# Side-chain replacements in a minibinder against a Burkholderia DUF6932 protein

The target was a DUF6932 family protein from Burkholderia.

Target sequence: MTSKKQGRSTIEVKDEEYSADFGASGFLVDQVHLCTVEQINSGFVRPFPTSRTRPQIYDRFLTLRTAIEVIGVSAVQWLGDEFTSNAVHPESLDVVSVVPAHEADSLKEDHLAALFRFASRDAAHRVDGVCSPILLDAPANHPEREAFERAKVFWLMRLSRDVDGEPRGYIETKIDQGTEDAEE

Starting minibinder sequence: MKLEKLLKAFKVRQRVPAKALEIMEEKGLTEKEFEEVYEEFMDIFEELLEKFLNNDIDDDELEDLLDFYF

The predicted pose of the binder on its target:
Amino acid sequence: MTSKKQGRSTIEVKDEEYSADFGASGFLVDQVHLCTVEQINSGFVRPFPTSRTRPQIYDRFLTLRTAIEVIGVSAVQWLGDEFTSNAVHPESLDVVSVVPAHEADSLKEDHLAALFRFASRDAAHRVDGVCSPILLDAPANHPEREAFERAKVFWLMRLSRDVDGEPRGYIETKIDQGTEDAEE
Amino acid sequence: MKLEKLLKAFKVRQRVPAKALEIMEEKGLTEKEFEEVYEEFMDIFEELLEKFLNNDIDDDELEDLLDFYF
Repeated sequence: MTSKKQGRSTIEVKDEEYSADFGASGFLVDQVHLCTVEQINSGFVRPFPTSRTRPQIYDRFLTLRTAIEVIGVSAVQWLGDEFTSNAVHPESLDVVSVVPAHEADSLKEDHLAALFRFASRDAAHRVDGVCSPILLDAPANHPEREAFERAKVFWLMRLSRDVDGEPRGYIETKIDQGTEDAEE
Repeated sequence: MKLEKLLKAFKVRQRVPAKALEIMEEKGLTEKEFEEVYEEFMDIFEELLEKFLNNDIDDDELEDLLDFYF
């Protein structure tokens, strides 16, 4: 008989069940892997205690995530590239953050400028190994809808295929702190 | 900095991967072959966006330059 108080977000079965499912290629098996931030740590950082690169990459991911949270927009984030493999010392992570266009449209200038500057696209100057594009999810009748859809296809192709074109999995996580409260 | 210019800059930046996909499909380039071209395009577009945000070029000049490089 379980006497657990229901409604807690720390359901132990969910946290204990995640471990990275690497295929024969060394990358994640070919599917979308829904993870919390804690599960990303458990699957891709903690199992590699000798890694010289994974802590710095993960810390940069957390910095980007915190910046988005402070700005106050929601996002779906897709993570991939060498970090989402069984490499001991990956040198790269791609983090694609998809923000609803209407939330970006509602930002004040300083927050939008901060979001724009945190979205590093500089392939020559990776920030701690992390490339972090931000996409604005435009609704179907929006003039930028086609550009958004094609950019999304481009990034999902890069996340879901290795350099040889073979399928691989990628992580999806969410920034979902303000869906029910953003009023004030 | 003007809110409308920032939003446009975000949307222009989003057009680069959309164009990259189009070029890869049209020319049959591998991802490796295209990475050097993509990096150069990103450098060019980021410089143009900075000029646009600093009011060194206007909307029409930005679009003309994007059409030249697209």

All structures and binding outcomes were computed, and none was tested by experiment.

## 1. Arg13 to Asn and Glu31 to Asp

In the starting binder, Arg13 on helix 1 hydrogen-bonded to the target backbone at Phe116 and Ala119 and lay against Phe116 and Arg121. Glu31 on helix 2 grazed target Arg158. Replacing them with Asn and Asp left the modelled interaction essentially unchanged, and the starting design remained the current lead. Asn13 made no lasting contact, while Asp31 brushed target Asp162 and Val163. A new salt bridge from binder Glu46 to target Arg121 may have compensated.

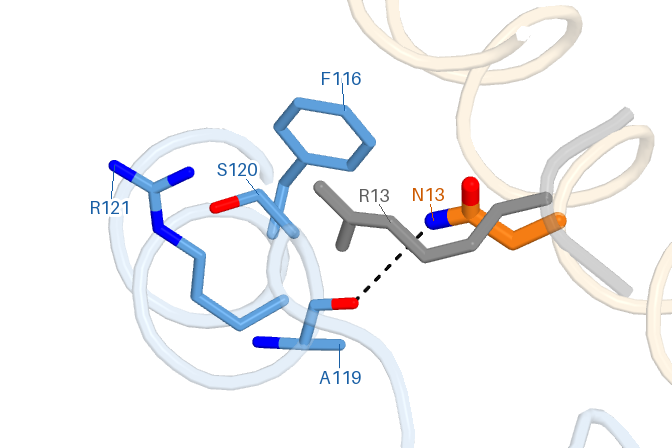
Arg13 to Asn near target Phe116, Ala119 and Arg121, with the old side chain gray, the new one orange and target residues blue. In every panel, a dashed line is a polar contact in that particular model; the discussion ignores those that don't recur across predictions.

## 2. Arg15 to Ala

Binder Arg15 on helix 1, which formed a salt bridge with target Glu144, was cut back to Ala. The modelled interaction was about as strong as before, and the replacement was not kept. Ala15 had no stable partner, suggesting that the bridge was dispensable in this background.

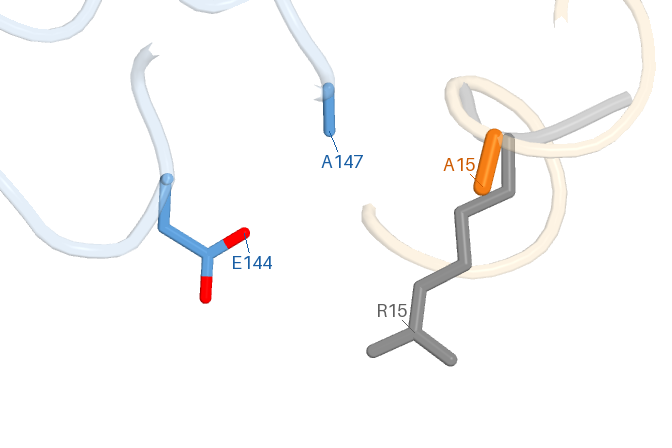
Arg15 to Ala beside target Glu144 and Ala147.

## 3. Leu53 to Phe

Leu53 on binder helix 2 rested against target Phe116 and was replaced with Phe. The modelled interaction grew stronger, making this mutant the current lead. Phe53 kept the same partner, and its larger aromatic ring probably covered it better. Binder Lys11 and Gln14 also gained contacts with target Leu136 and Ala147, respectively.

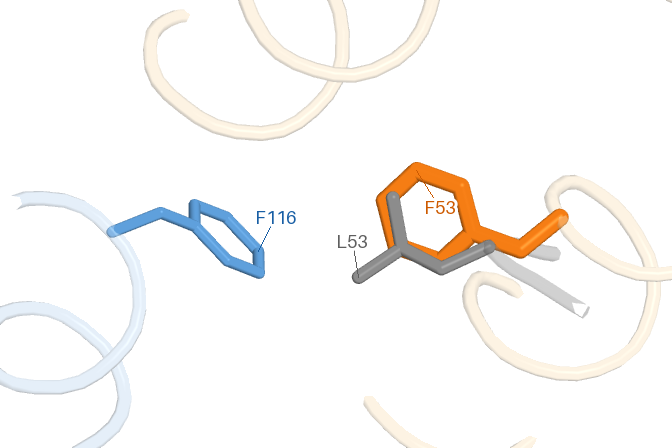
Leu53 to Phe beside target Phe116.

## 4. Glu46 to Met and Phe53 to Asp

On binder helix 2, Glu46, which skimmed target Ser120, became Met, and Phe53, which lay on target Phe116, became Asp. The pair weakened the modelled interaction and was dropped. Neither new residue held a contact. Removing hydrophobic cover from target Phe116 was a plausible cause, although the replacements were not tested separately.

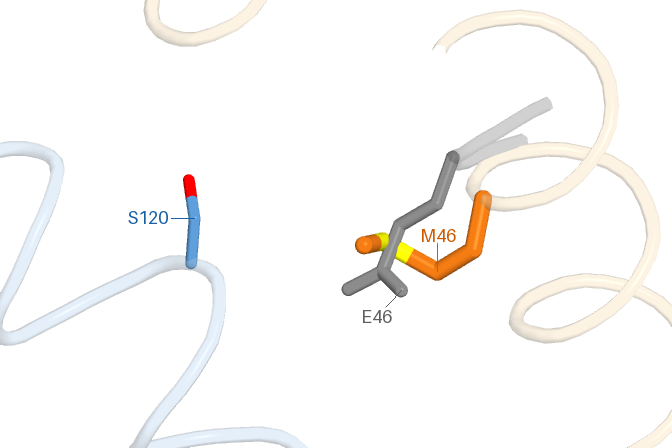
Glu46 to Met near target Ser120.

## 5. Tyr38 to Trp and Leu49 to Ile

Tyr38 on binder helix 2 contacted target Asp122 and Phe154, and binder Leu49 contacted target Phe116. With Trp and Ile in their places, the modelled interaction was weaker than in the current lead. Trp38 met target Phe154 and Trp155, while binder Pro17 lost its own contact with Trp155. Ile49 stayed on target Phe116. Either change in shape could have disturbed neighbouring packing.

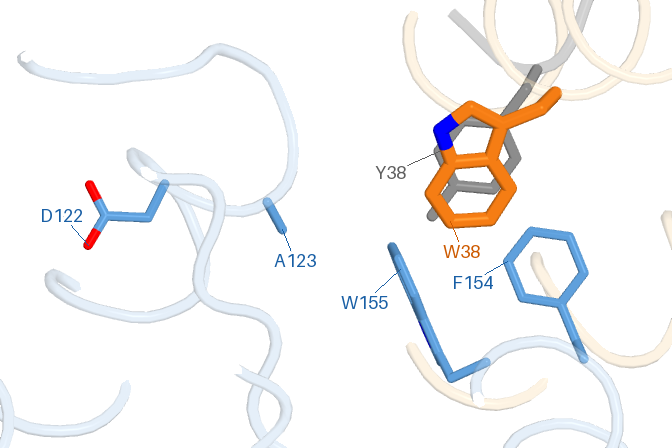
Tyr38 to Trp among target Asp122, Phe154 and Trp155.

## 6. Leu3 to Lys

Near the start of binder helix 1, Leu3 sat against target Glu109 and Leu112. Replacing it with Lys made no appreciable difference to the modelled interaction, so the current lead stood. Lys3 still touched target Glu109 and hydrogen-bonded to the target backbone at Asp105 and Leu107. These polar contacts may have balanced the lost packing on target Leu112.

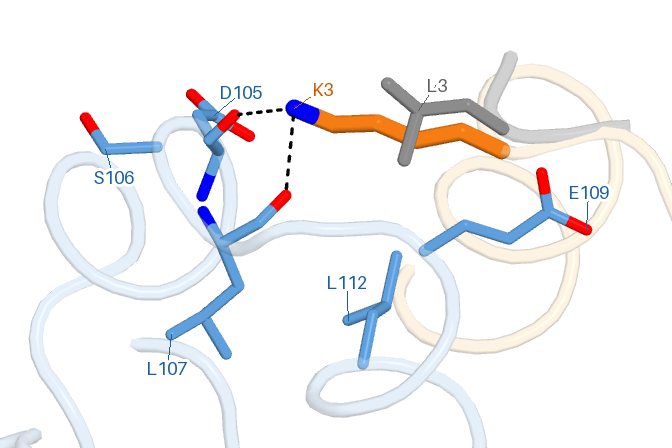
Leu3 to Lys near target Asp105, Leu107, Glu109 and Leu112.

## 7. Leu3 to Asn and Arg13 to Phe

This mutant put Asn in place of binder Leu3, the neighbour of target Glu109 and Leu112, and Phe in place of Arg13, which lightly touched target Ala119, Ser120 and Arg121. The modelled interaction weakened. Asn3 bonded to the backbone of target Leu107 but left Leu112, and Phe13 lay against target Ala119, Ser120 and Ala123. The contacts did not reveal which replacement was responsible.

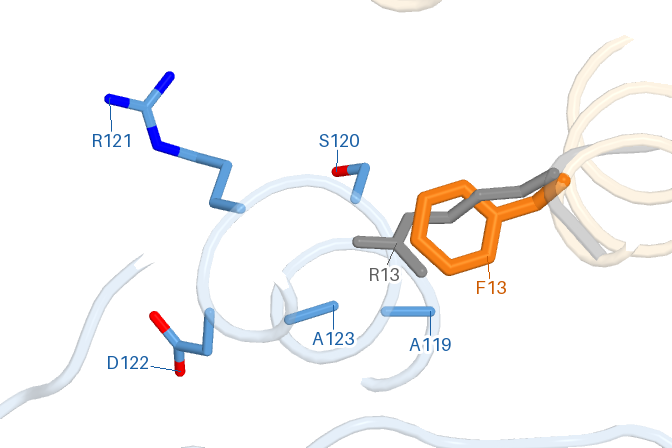
Arg13 to Phe near target Ala119, Ser120 and Ala123.

## 8. Arg15 to Gln and Glu25 to Asp

Binder Arg15 and Glu25, both on helix 1, formed salt bridges with target Glu144 and Arg150, respectively. Changing them to Gln and Asp made the modelled interaction far weaker. The binder could no longer be placed reliably, so no new contacts could be read. Disturbing both charge pairs at once may have contributed.

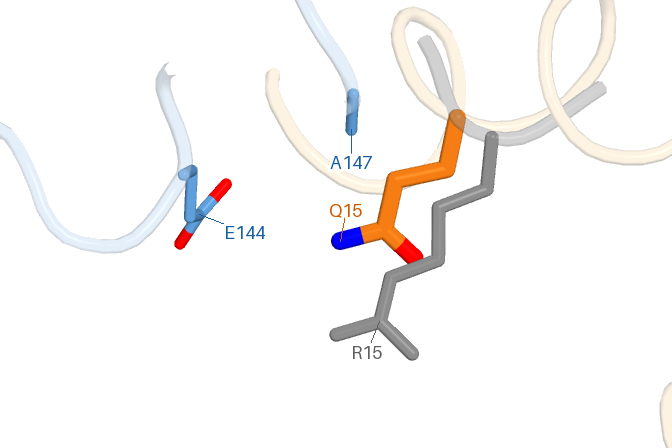
Arg15 to Gln with target Glu144 and Ala147.

## 9. Arg15 to His and Pro17 to Arg

His replaced binder Arg15, the partner of target Glu144, and Arg replaced binder Pro17, which nestled against target Ala151, Phe154 and Trp155. A much weaker modelled interaction resulted, with no trustworthy binding geometry. A long, charged side chain probably suited the hydrophobic patch poorly, but its effect could not be separated from that of His15.

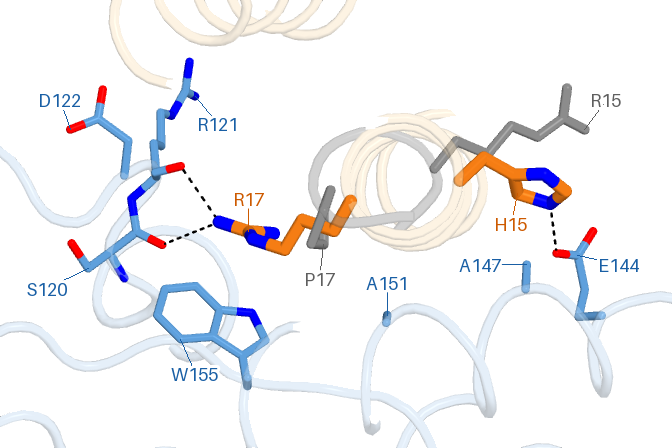
Pro17 to Arg and Arg15 to His with target Glu144, Ala151 and Trp155.

## 10. Arg15 to Lys

Binder Arg15, paired with target Glu144, was exchanged for the similarly charged Lys. The modelled interaction weakened sharply. Lys15 found no steady partner, and binder Lys11, Gln14 and Pro17 lost contacts with target Leu136, Ala147 and Trp155, respectively. Because Ala had been tolerated here in the starting design, the missing salt bridge alone did not explain the result.

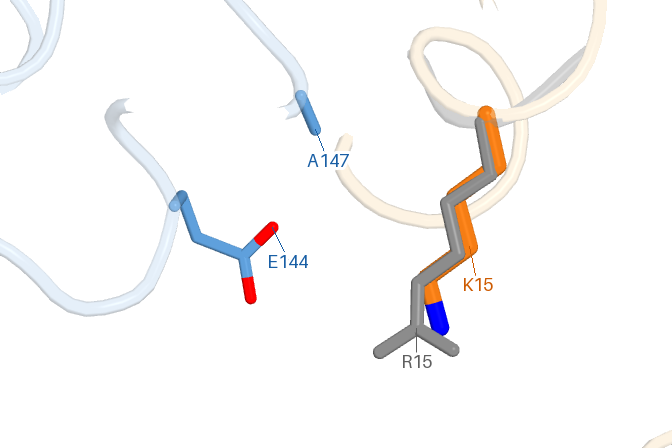
Arg15 to Lys beside target Glu144 and Ala147.

## 11. Tyr38 to Glu and Glu39 to Gly

On binder helix 2, Tyr38 touched target Asp122 and Phe154, and Glu39 touched target Ala124. Their replacement with Glu and Gly gave a weaker modelled interaction. Glu38 hydrogen-bonded to the backbone of target Ala123, but left Phe154 and brought its negative charge close to Asp122. Repulsion, lost aromatic packing and the low helix propensity of Gly were all possible causes.

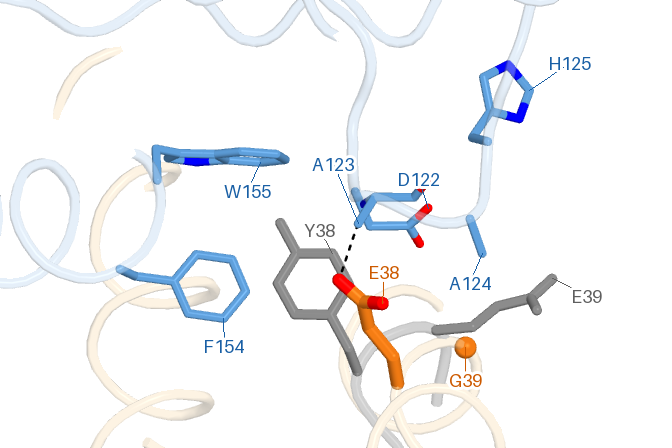
Tyr38 to Glu and Glu39 to Gly near target Asp122, Ala123, Ala124 and Phe154.

## 12. Gln14 to Arg

Gln14 on binder helix 1 fitted among target Leu135, Leu136, Ala147 and Phe148 and hydrogen-bonded to the Leu136 backbone. With Arg there, the modelled interaction became far weaker, and the binder's position was uncertain. The site probably could not accommodate a longer, charged group in place of the neutral amide.

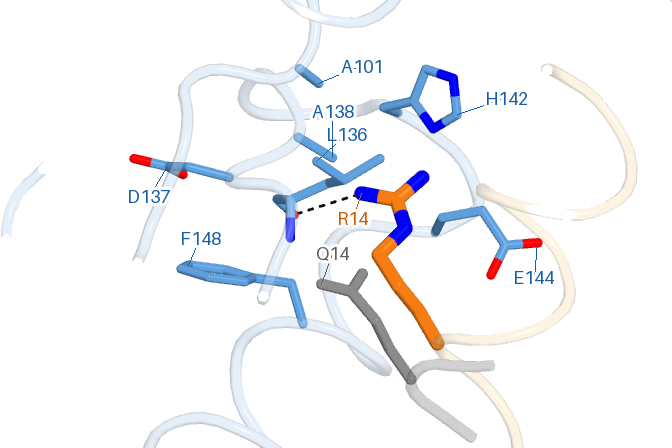
Gln14 to Arg with target Leu136, Glu144 and Phe148.

## 13. Pro17 to Val and Met24 to Leu

On binder helix 1, Pro17, adjoining target Ala151, Phe154 and Trp155, became Val, and Met24, adjoining target Phe154, became Leu. The modelled interaction lost much of its strength. Val17 no longer reached target Trp155, and Leu24 only grazed target Met157. Binder Leu3 and Lys11 also lost contacts, so removing proline may have altered the helix's shape, although neither replacement was tested alone.

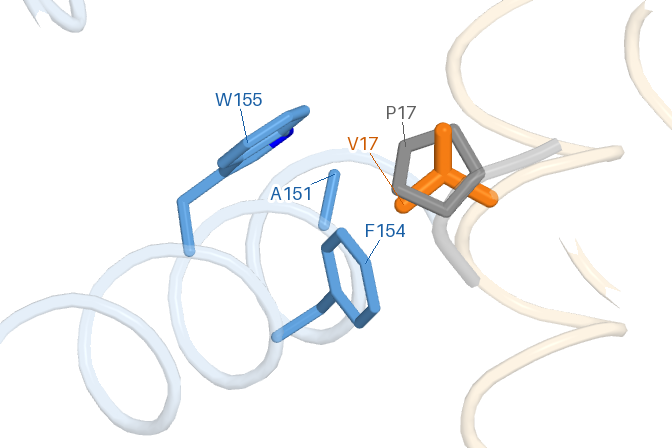
Pro17 to Val beside target Ala151, Phe154 and Trp155.

## 14. Leu3 to Lys and Lys11 to Ile

Binder Leu3 contacted target Glu109 and Leu112, while binder Lys11 formed a salt bridge with target Asp105 and lay along Leu136, His142 and Glu144. Replacing them with Lys and Ile strengthened the modelled interaction, and this mutant became the current lead. Lys3 bonded to the target backbone at Asp105 and Leu107 while keeping both earlier contacts. Ile11 gave up the salt bridge but retained the packing. Since Lys3 alone had been neutral, the gain seemed to require Ile11, perhaps because a hydrophobic side chain better matched target Leu136, or through cooperation with Lys3.

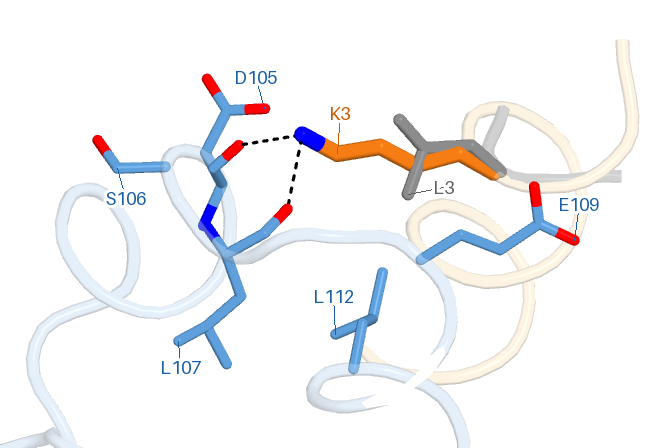
Leu3 to Lys with target Asp105, Leu107, Glu109 and Leu112.

## 15. Phe10 to Ile and Arg15 to Ala

Phe10 on binder helix 1 sat among target Leu112, Leu115, Phe116, Ala119, Ile134 and Leu136. It was changed to Ile, and Arg15, bridged to target Glu144, to Ala. The modelled interaction was far weaker than in the current lead. Ile10 fell short of target Leu115, Ala119 and Ile134, and Ala15 held no contact. Given the earlier tolerance of Ala15, an underfilled pocket was the likelier cause, though the background had changed.

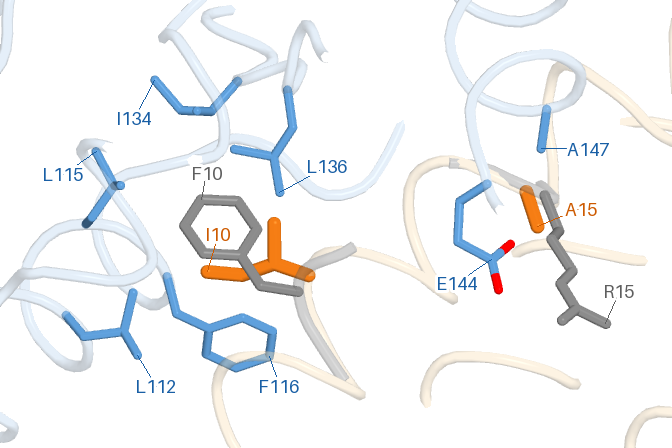
Phe10 to Ile and Arg15 to Ala near target Leu115, Phe116, Ile134 and Glu144.

## 16. Met24 to Leu and Glu46 to Leu

Leu replaced both binder Met24, which touched target Phe154, and binder Glu46, which now formed a salt bridge with target Arg121. The strength of the modelled interaction hardly moved, and the current lead was retained. Leu24 shifted to target Met157, and Leu46 had no persistent contact. Neither original contact appeared essential.

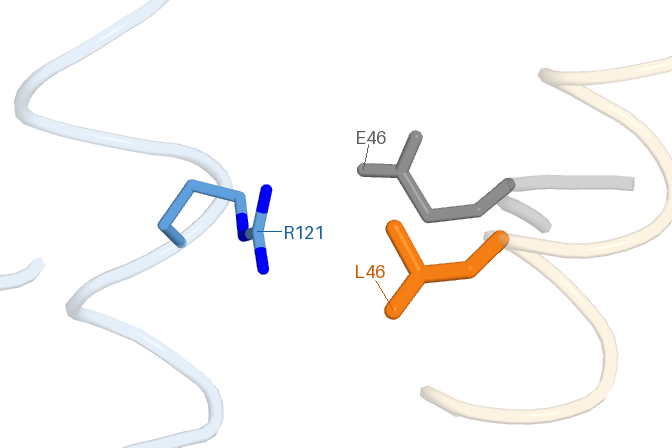
Glu46 to Leu near target Arg121.

## 17. Phe10 to Trp and Glu35 to Val

Binder Phe10, in the hydrophobic pocket around target Leu115 and Ile134, became Trp. Glu35 on binder helix 2, salt-bridged to target Arg158, became Val. Together they greatly weakened the modelled interaction. Trp10 kept most pocket contacts and added a hydrogen bond to the backbone of target Ile134, while Val35 scarcely reached target Arg158. The bulkier ring may have strained the fit, or the β-branched Val may have suited its helix poorly.

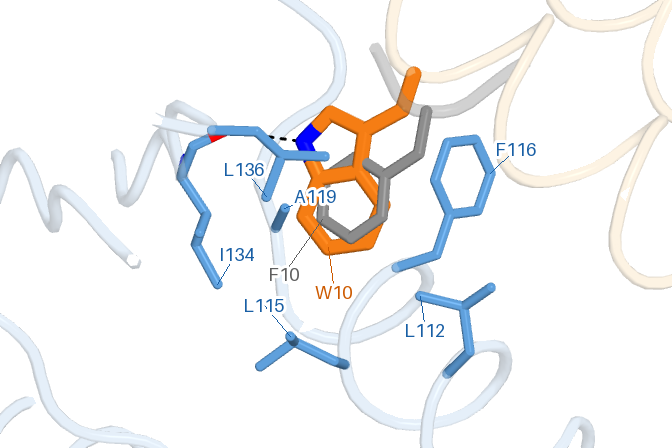
Phe10 to Trp among target Leu112, Leu115, Phe116, Ile134 and Leu136.

## 18. Met24 to Lys and Glu35 to Phe

Binder Met24, against target Phe154, was replaced with Lys, and binder Glu35, paired with target Arg158, with Phe. The modelled interaction became stronger, and both replacements were kept. Lys24 lay on target Met157, and Phe35 on target Phe154 and Arg158. Binder Glu31 gained contacts with target Arg161 and Gly165, as did binder Phe34 with target Met157. Broader packing probably outweighed the lost salt bridge, but neither replacement could be credited alone.

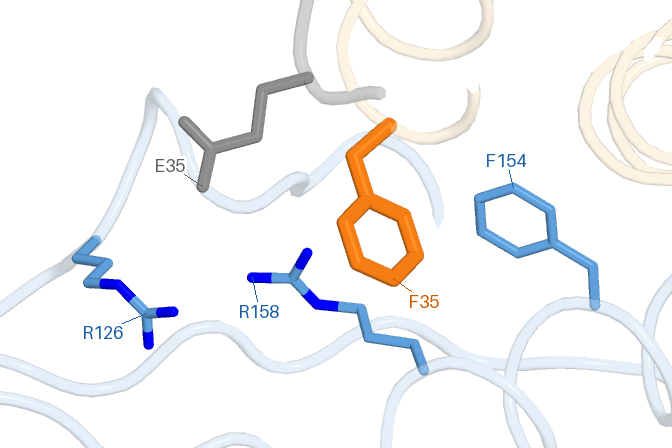
Glu35 to Phe near target Arg126, Phe154 and Arg158.

## What the predictions favored

Mutant 18 was the best design overall, with a confidently predicted interface and a far stronger modelled interaction than the starting binder. It carried Leu3 to Lys, Lys11 to Ile, Met24 to Lys, Glu35 to Phe and Leu53 to Phe.

Final sequence: MKKEKLLKAFIVRQRVPAKALEIKEEKGLTEKEFFEVYEEFMDIFEELLEKFFNNDIDDDELEDLLDFYF

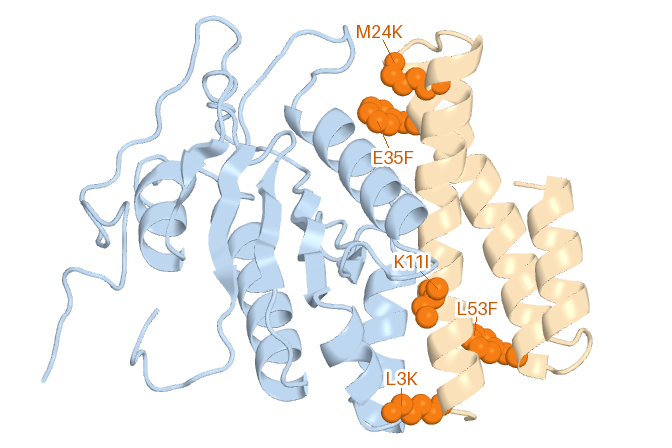
The final complex, with the target pale blue, the binder pale orange and side chains differing from the start as orange spheres.

The predictions favored well-fitted nonpolar side chains on two target surfaces. At the first, binder Phe10 filled the pocket lined by target Leu112, Leu115, Phe116 and Ile134, with Phe53 covering target Phe116 and Ile11 meeting target Leu136. At the second, binder Pro17, Phe35 and Tyr38 surrounded target Phe154. Between these surfaces, Gln was preferred to Arg at binder position 14. Toward the edges, the best design placed Lys3 by the target backbone and Lys24 on target Met157, and kept Arg15 and Glu25 opposite target Glu144 and Arg150. The salt bridges from binder positions 11, 35 and 46 could be given up.

The predictions most directly disfavored Arg at binder position 14 and Lys at 15. With less certainty, because they came in paired replacements, they also argued against Ile or Trp at 10, Arg or Val at 17, Trp at 38, and acidic residues at 38 or 53, where an aromatic ring had packed against the target.